# Editing a nanobody against an addiction module antitoxin

The target is a protein from Actinomycetes, annotated as an addiction module antitoxin. The site is a largely helical surface, together with a neighbouring strand and the N-terminal loop.

Target sequence: MSSTYRTVFRPEAQAELRKAPRDMALRILVKLTERETDPLGYNTTALVSQPDRRRLRVGDYRVIYTIDEGELTVWVVRVGHRSTVYDT

Starting nanobody: QVQLVESGGGLVQAGGSLRLSCAASGSTGPILNMGWYRQAPGKQREVVATSNIYGKTNYADSVKGRFTISRDNDKNTVDLQMNNLKPEDTADYYCRAIEFDLEELLVDYWGQGTQVTVSS

Co-folded model of the target and the binder:
Amino acid sequence: MSSTYRTVFRPEAQAELRKAPRDMALRILVKLTERETDPLGYNTTALVSQPDRRRLRVGDYRVIYTIDEGELTVWVVRVGHRSTVYDT
Amino acid sequence: QVQLVESGGGLVQAGGSLRLSCAASGSTGPILNMGWYRQAPGKQREVVATSNIYGKTNYADSVKGRFTISRDNDKNTVDLQMNNLKPEDTADYYCRAIEFDLEELLVDYWGQGTQVTVSS
């Protein structure tokens, strides 16, 4: 996949990111800039129950996102601690 | 609000070298990722090399061992040293910066491009 993607947060995910510790929020954002060139890349897995959703691991946090190939957009749908973030 | 200015493109014979430079100005937040992308006629724009704010680099397989990206976080510059150039490297090369913004979180900026032509 060599197309260039942009990252957009859904409102719920944006609010969840703002609640994360500052250092963790920054680490998540940096990791997301890397996924724009490789949305299926290392440290991501498809969710079993919702295979169009992917999970990115950043420390104890998980970022759930979808890939829109038509709009070249990575949509971030959830951000949370692994103990409390689950698939919808 | 971020402006990106590329330089260093030109015509070079196969096997030669070029160094591309990109300077970002006007940022109001940290630039989390900077990189070089290229687009040959009739092809999609593709990643060449990137460097994040922590110094981690990534390279396209086609350029590994030949190209080196370097970034100066204080000056918000990113350079691409291109060695052992091949005709397949002929493309417009674009600088990209991804800025952290309090409102939008991630905002992408692109330069206007610099042409690299590698003759056989």

Every structure here is predicted, and every verdict on binding is computed from those structures rather than measured. Numbering runs sequentially along each chain and follows no antibody scheme. Each mutant is made from, and compared with, the working design, meaning the best so far.

## p.Leu32Trp + p.Asn33Leu + p.Ile53Trp

In CDR1, binder Leu32 rests against target Leu29 and Val30, and binder Asn33 hydrogen-bonds to target Thr33. CDR2's Ile53 grazes target Val30. How does this mutant fare?

It is predicted to fare far worse. No reliable placement emerges, so contacts cannot explain the loss, though the tryptophans may crowd the helix.

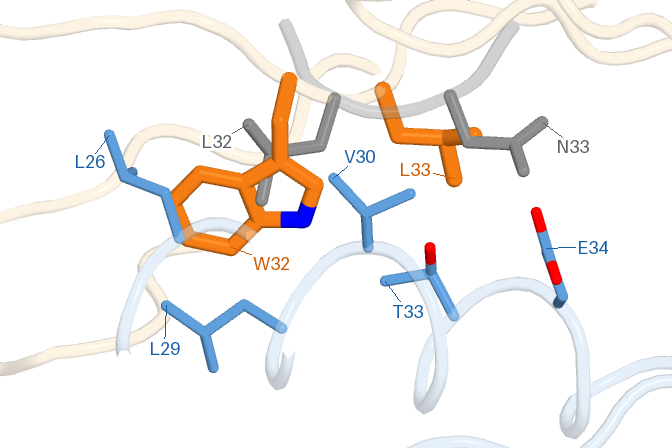
Edits p.Leu32Trp + p.Asn33Leu appear near target Leu29, Val30 and Thr33, with old side chains gray, new ones orange and target residues blue. Each close-up shows one of several predicted models, with close polar atoms joined by dashes; the text follows the consensus of the predictions, so the two can differ.

## p.Tyr54Leu + p.Leu102Gln

CDR2's Tyr54 touches target Val30, while CDR3's Leu102 hydrogen-bonds through its backbone to target Arg18. Is binding preserved, improved or reduced?

Predicted binding is preserved, and the working design stays. Both contacts survive, probably because leucine still offers a hydrophobic surface and a backbone bond needs no particular side chain.

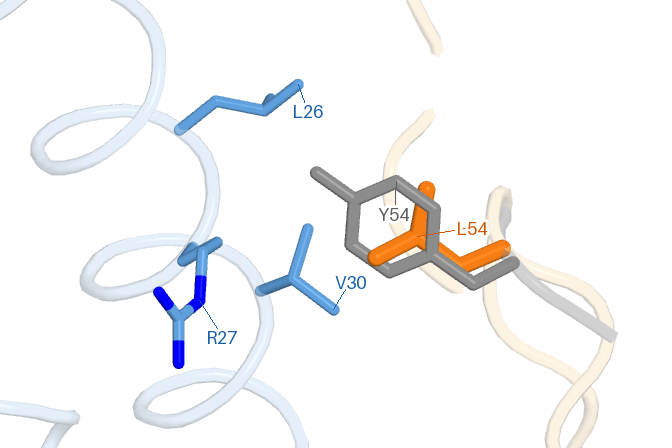
The p.Tyr54Leu edit appears with target Leu26, Arg27 and Val30.

## p.Asn52Thr + p.Leu102Glu + p.Leu105Phe

CDR2's Asn52 touches target Val30 and hydrogen-bonds to Glu34. In CDR3, Leu102 bonds to target Arg18, and Leu105 lies against target Phe9, Gln14 and Leu17. Do these edits undermine the working design?

No, they are predicted to build on it, and all are carried forward. Thr52 meets target Val30 and Glu34, Glu102 adds a salt bridge to target Arg22, and Phe105 extends to target Arg18 and Leu29. Charge pairing and fuller packing may both help, but their contributions cannot be separated.

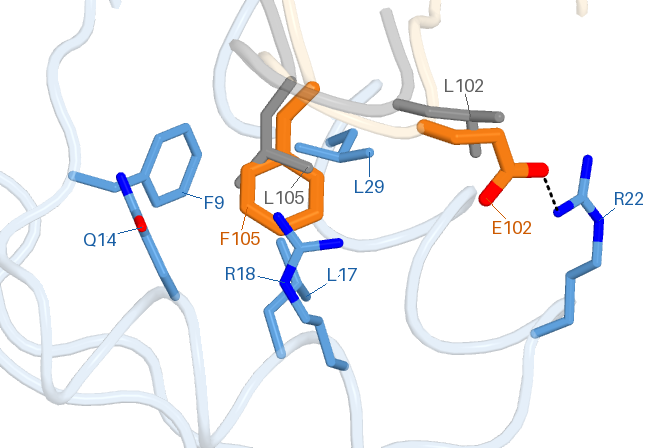
Edits p.Leu102Glu + p.Leu105Phe appear with target Phe9, Arg18, Arg22 and Leu29.

## p.Tyr54Phe + p.Phe105Tyr

Binder Tyr54 touches target Arg27 and Val30, and binder Phe105 sits among target Phe9, Gln14, Leu17, Arg18 and Leu29. What is the net effect of swapping their ring types?

A net loss in predicted binding. Phe54 adds target Leu26 and Tyr105 hydrogen-bonds to target Arg18, but binder Glu102 loses its backbone bond and salt bridge. The new hydroxyl may compete for target Arg18.

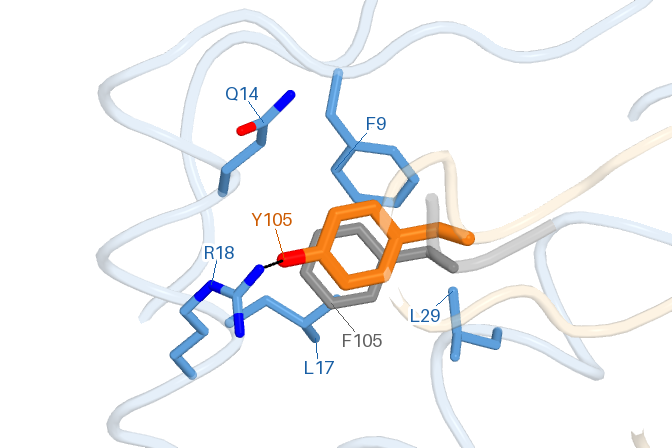
The p.Phe105Tyr edit appears with target Phe9, Leu17 and Arg18.

## p.Tyr54Val + p.Phe100Asn

Binder Tyr54 leans on target Arg27 and Val30, and CDR3's Phe100 covers target Leu26 and Leu29. Is this mutant a weaker or stronger partner?

Weaker, the prediction suggests. Val54 only skims target Val30, Asn100 hardly reaches target Leu29, and the salt bridge to target Arg22 disappears. The smaller side chains probably leave the hydrophobic helix face poorly covered.

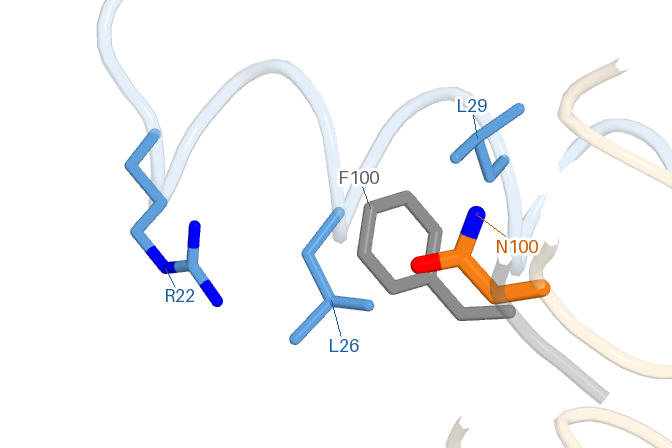
The p.Phe100Asn edit appears with target Arg22, Leu26 and Leu29.

## p.Thr52Gly + p.Phe100Glu

Binder Thr52 meets target Val30 and Glu34, while binder Phe100 lies over target Leu26 and Leu29. How does this mutant compare with the working design?

It fares far worse in the prediction, with no dependable complex to inspect. Plausibly, glycine gives up packing while glutamate brings a charge against the leucines.

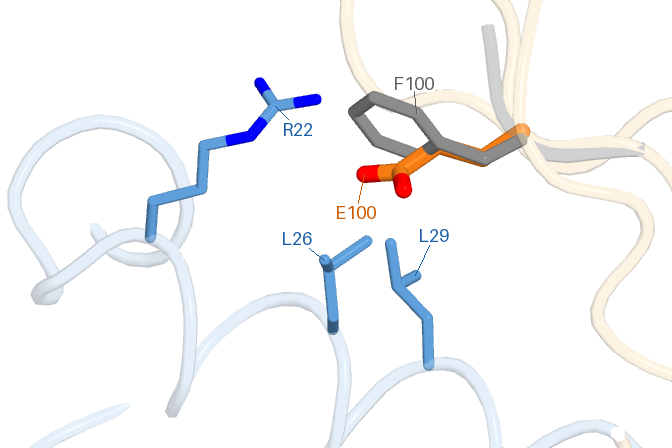
The p.Phe100Glu edit, overlaid on the working design's pose, appears with target Arg22, Leu26 and Leu29.

## p.Tyr54Asn + p.Asn58Asp + p.Phe100Ala

Binder Tyr54 and Phe100 together cover target Leu26, Arg27, Leu29 and Val30, while CDR2's Asn58 brushes target Thr37. Does binding hold, rise or fall?

Modelled binding falls. Asp58 gains a hydrogen bond to target Thr37, but Asn54 and Ala100 scarcely reach the helix, and the binder's Lys56 and Glu102 lose their salt bridges. Binder Glu104 takes over pairing with target Arg22, yet the new polar contacts apparently cannot replace the rings.

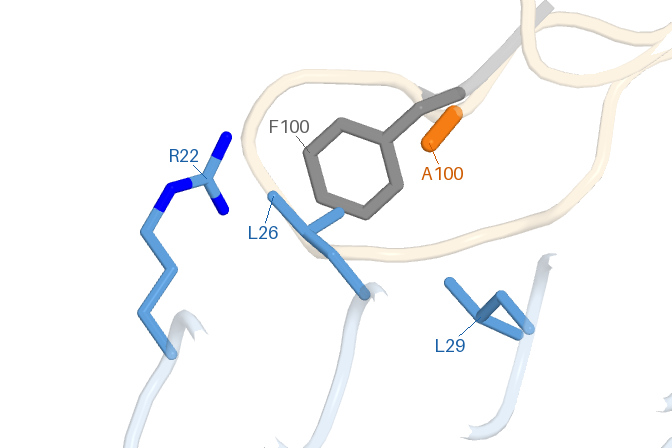
The p.Phe100Ala edit appears with target Arg22, Leu26 and Leu29.

## p.Leu32Asp + p.Asn33Leu + p.Asp108Gln

Binder Leu32 touches target Leu29 and Val30, binder Asn33 bonds to target Thr33, and CDR3's Asp108 sits near the similarly charged target Glu36. Do these edits undermine the interface?

Yes, severely, according to the prediction. The nanobody shifts: Asp32 pairs with target Arg22, Leu33 meets target Val30, Gln108 makes no lasting contact, and binder Thr52 loses its hold. Reversing the polarity of both CDR1 positions probably spoils their fit.

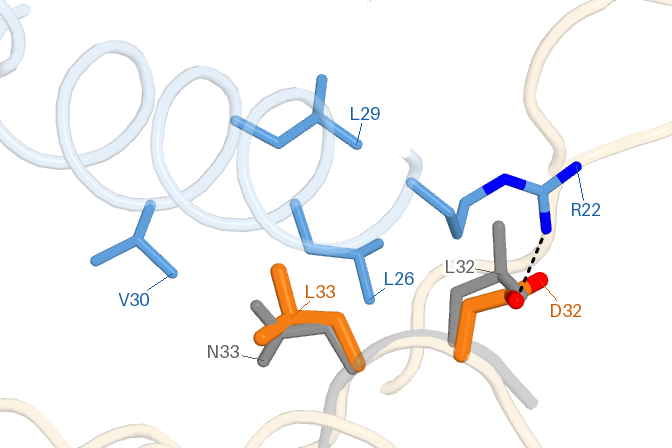
Edits p.Leu32Asp + p.Asn33Leu appear with target Arg22, Leu29 and Val30, with the old binder overlaid on the new pose.

## p.Arg96Tyr + p.Leu106Met

CDR3's Arg96 bonds to the backbone of target Tyr5 and forms a salt bridge with target Glu36. Binder Leu106 nestles among target Thr7, Phe9, Leu29 and Thr33. What is the net effect on binding?

Essentially none is predicted, and the edits are not kept. Tyr96 hydrogen-bonds to target Glu36, while Met106 keeps leucine's contacts and adds target Leu32. These may offset the lost salt bridge.

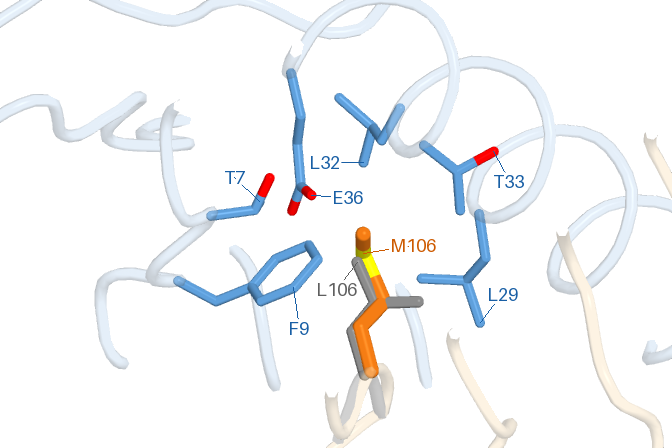
The p.Leu106Met edit appears with target Thr7, Phe9, Leu29, Leu32 and Thr33.

## p.Leu32Tyr + p.Phe105Tyr

Binder Leu32 contacts target Leu29 and Val30, and binder Phe105 occupies the patch around target Phe9 and Leu17. Do tyrosines here make a weaker or stronger partner?

A much weaker one, by prediction. No trustworthy arrangement is found, so the cause is uncertain, but extra bulk and hydroxyls may fit these largely nonpolar spots poorly.

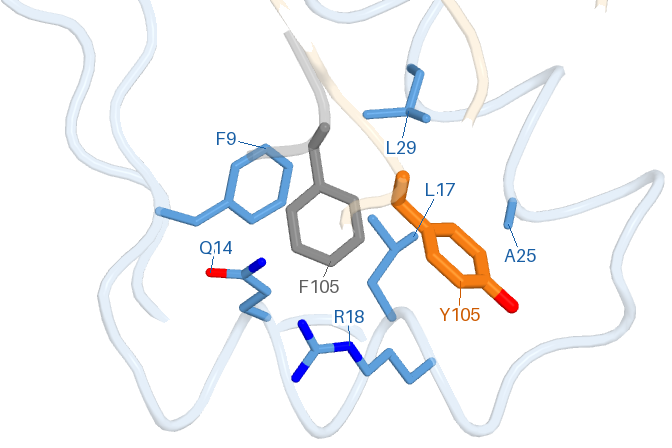
The p.Phe105Tyr edit appears with target Phe9, Leu17, Ala25 and Leu29.

## p.Thr52Met + p.Phe100Leu

Binder Thr52 sits against target Val30 and Glu34, and binder Phe100 against target Leu26 and Leu29. How does this mutant fare?

Far worse, as computed, and its position on the target is unresolved. Methionine may be too long for its space, or leucine may cover less than the ring does.

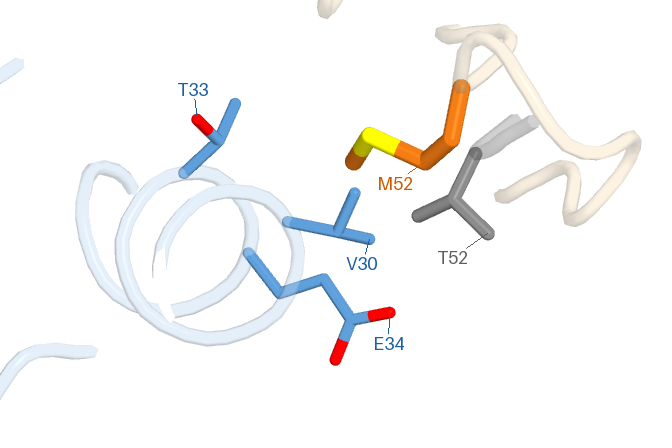
The p.Thr52Met edit appears with target Val30, Thr33 and Glu34.

## p.Tyr54Lys + p.Leu106Pro

Binder Tyr54 touches target Arg27 and Val30, while binder Leu106 spans target Thr7, Phe9, Leu29 and Thr33. Is binding preserved, improved or reduced?

Predicted binding is greatly reduced, and no convincing complex forms. Proline could distort CDR3, and lysine could be repelled by target Arg27.

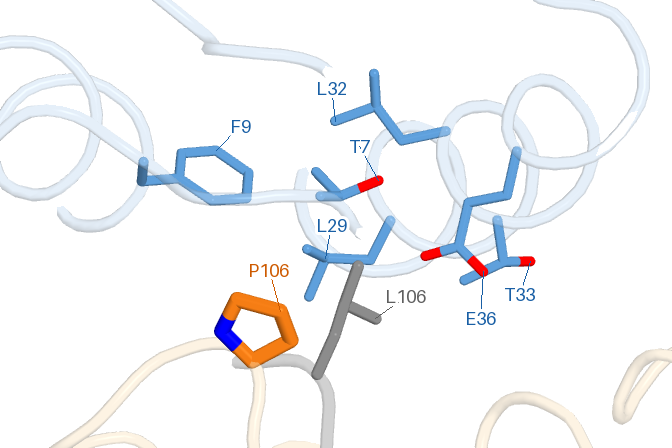
The p.Leu106Pro edit appears with target Thr7, Phe9, Leu29 and Thr33.

## p.Gly29Ser + p.Phe105Leu

CDR1's Gly29 has no consistent target contact, whereas binder Phe105 touches target Phe9, Gln14, Leu17, Arg18 and Leu29. Do these edits set the working design back?

No, the mutant is predicted to keep pace, though it is not adopted. Ser29 stays off the interface, and Leu105 retains target Phe9, Gln14 and Leu17. This suggests that leucine supplies most of the useful packing here.

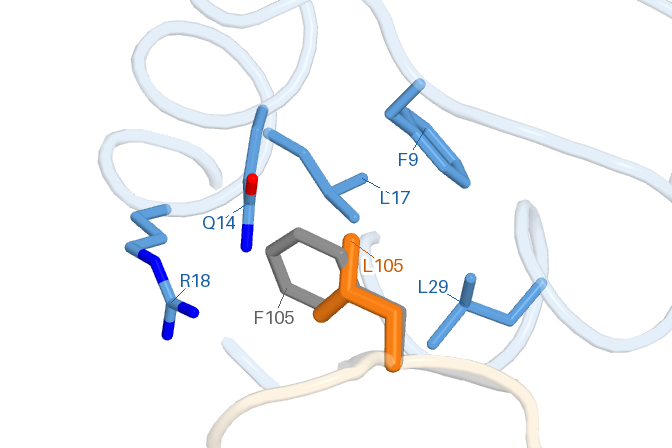
The p.Phe105Leu edit appears with target Phe9, Gln14 and Leu17.

## p.Lys56Ser + p.Val107Lys

CDR2's Lys56 forms a salt bridge with target Glu34, while CDR3's Val107 makes no stable target contact. What is the net effect of replacing them?

A net gain in predicted binding, so both edits join the working design. Ser56 hydrogen-bonds to target Glu34, and framework Tyr37 regains a contact with target Thr37 seen in the starting design. Lys107 has no regular target partner, but binder Asp108 no longer lies close to target Glu36. Reduced repulsion may help, though neither edit is isolated.

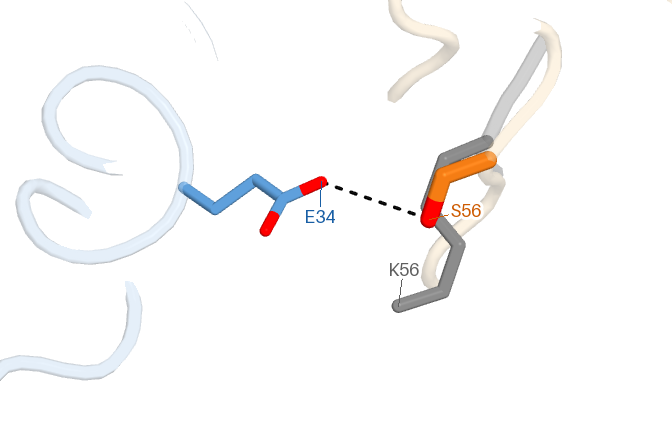
The p.Lys56Ser edit appears with target Glu34.

## p.Glu102Gly + p.Phe105Leu + p.Leu106Phe

In the binder, Glu102 engages target Arg18 and Arg22, Phe105 covers the patch around target Phe9, and Leu106 touches target Thr7, Leu29 and Thr33. Is this mutant a weaker or stronger partner?

It is expected to be much weaker. Gly102 keeps the backbone bond without the salt bridge, Leu105 reaches less far, and Phe106 adds target Leu32. Since leucine is tolerated at 105 in other designs, a looser loop or crowding at 106 seems the likelier cause.

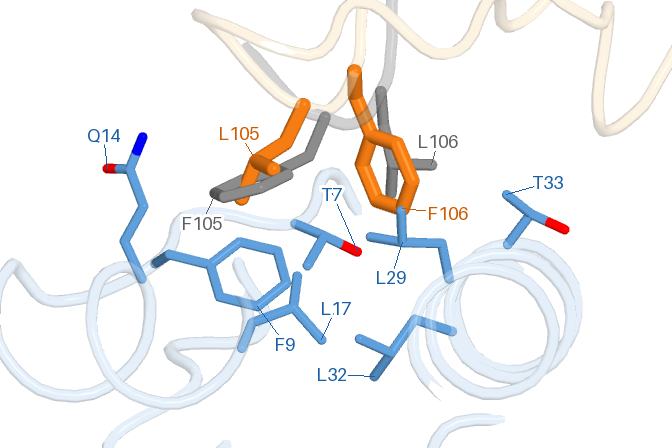
Edits p.Phe105Leu + p.Leu106Phe appear with target Phe9, Leu17, Leu29 and Leu32.

## p.Tyr54Ala + p.Glu103Gly

Binder Tyr54 rests on target Arg27 and Val30, and CDR3's Glu103 bonds through its backbone to target Arg18. How does the trimmed mutant fare?

It is predicted to fare worse. Gly103 keeps the backbone bond, but Ala54 only grazes target Val30. Lost packing is a likely reason, and glycine's flexibility may contribute.

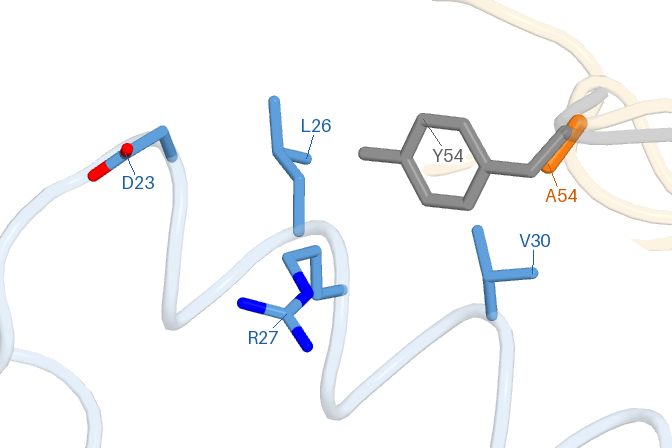
The p.Tyr54Ala edit appears with target Leu26, Arg27 and Val30.

## p.Phe100Trp + p.Asp108Ala

Binder Phe100 now touches target Arg22, Leu26 and Leu29, while binder Asp108 has no persistent contact. Does binding hold, rise or fall?

Computed binding rises, and both edits are carried forward. Trp100 keeps those contacts and adds target Ala25, binder Tyr54 reaches target Leu26, and Ala108 stays clear. The broader ring probably covers the helix better, although removing the charge at 108 may also help. The gain comes despite binder Ser56 and Glu103 losing their hydrogen bonds.

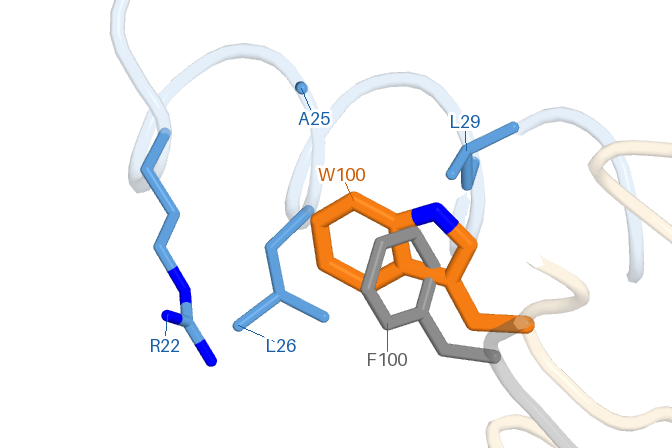
The p.Phe100Trp edit appears with target Arg22, Ala25, Leu26 and Leu29.

## p.Tyr54Asp + p.Ile98Tyr

Binder Tyr54 lies across target Leu26, Arg27 and Val30, and CDR3's Ile98 touches target Thr33. Do these edits undermine that fit?

Yes, the predicted loss is large. Tyr98 adds a hydrogen bond to target Glu36, but Asp54 hardly meets target Val30, and binder Arg96 loses its bond to target Tyr5. Lost hydrophobic cover and crowding by the new ring are both plausible causes.

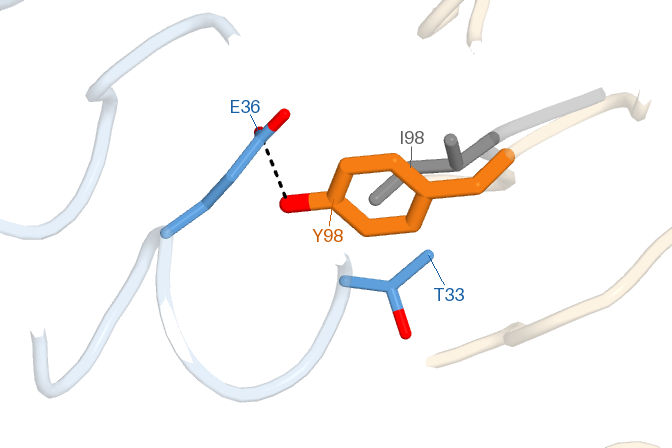
The p.Ile98Tyr edit appears with target Thr33 and Glu36.

## p.Glu104Asp + p.Phe105Gln

CDR3's Glu104 brushes target Phe9, while binder Phe105 contacts target Phe9, Gln14, Leu17 and Arg18. What is the net effect on binding?

A net loss is predicted. Asp104 forms a salt bridge with target Arg18, but Gln105 retains only target Phe9, also bonding to its backbone. These polar gains apparently fail to repay the lost hydrophobic packing.

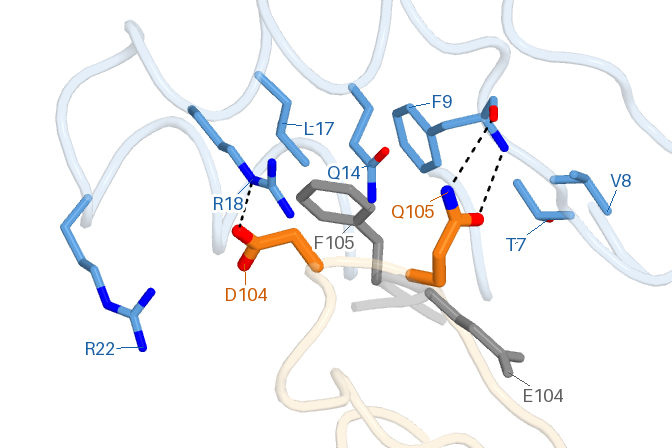
Edits p.Glu104Asp + p.Phe105Gln appear with target Phe9, Leu17 and Arg18.

## Which design comes out best?

The best design carries p.Asn52Thr + p.Lys56Ser + p.Phe100Trp + p.Leu102Glu + p.Leu105Phe + p.Val107Lys + p.Asp108Ala. It is predicted to bind far better than the starting nanobody, and its interface is modelled with confidence.

Final sequence: QVQLVESGGGLVQAGGSLRLSCAASGSTGPILNMGWYRQAPGKQREVVATSTIYGSTNYADSVKGRFTISRDNDKNTVDLQMNNLKPEDTADYYCRAIEWDEEEFLKAYWGQGTQVTVSS

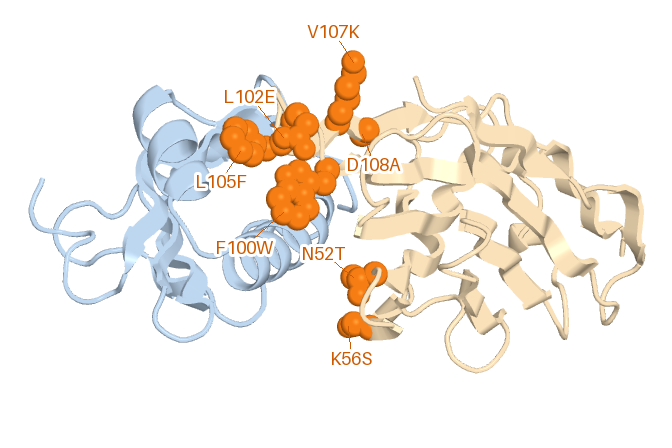
The whole final complex shows the target in pale blue and the binder in pale orange, with side chains that differ from the start as orange spheres.

## What does this target want from a binder?

The predictions favor broad hydrophobic cover of the target helix around Leu26, Leu29 and Val30. The binder supplies it with leucine at 32, a large aromatic at 100 and tyrosine at 54, where leucine also appears tolerable. Toward target Phe9, they favor phenylalanine or leucine at binder position 105, and leucine or methionine at 106.

Around this core, the favored binder keeps Asn33 and Ile98 against target Thr33, a compact threonine at 52, and framework Tyr37 and Val47 against target Thr37. Binder position 96 offers target Glu36 a polar partner, and the backbone at 102 bonds to target Arg18.

The predictions disfavor small or strongly polar replacements at binder positions 54 and 100, aromatic or charged ones at 32, leucine at 33, glycine or methionine at 52, tyrosine at 98, polar groups at 105, and proline or phenylalanine at 106. Because every mutant combines edits, these preferences are inferences. Across them, a new hydrogen bond or salt bridge repeatedly fails to rescue predicted binding when hydrophobic packing is lost.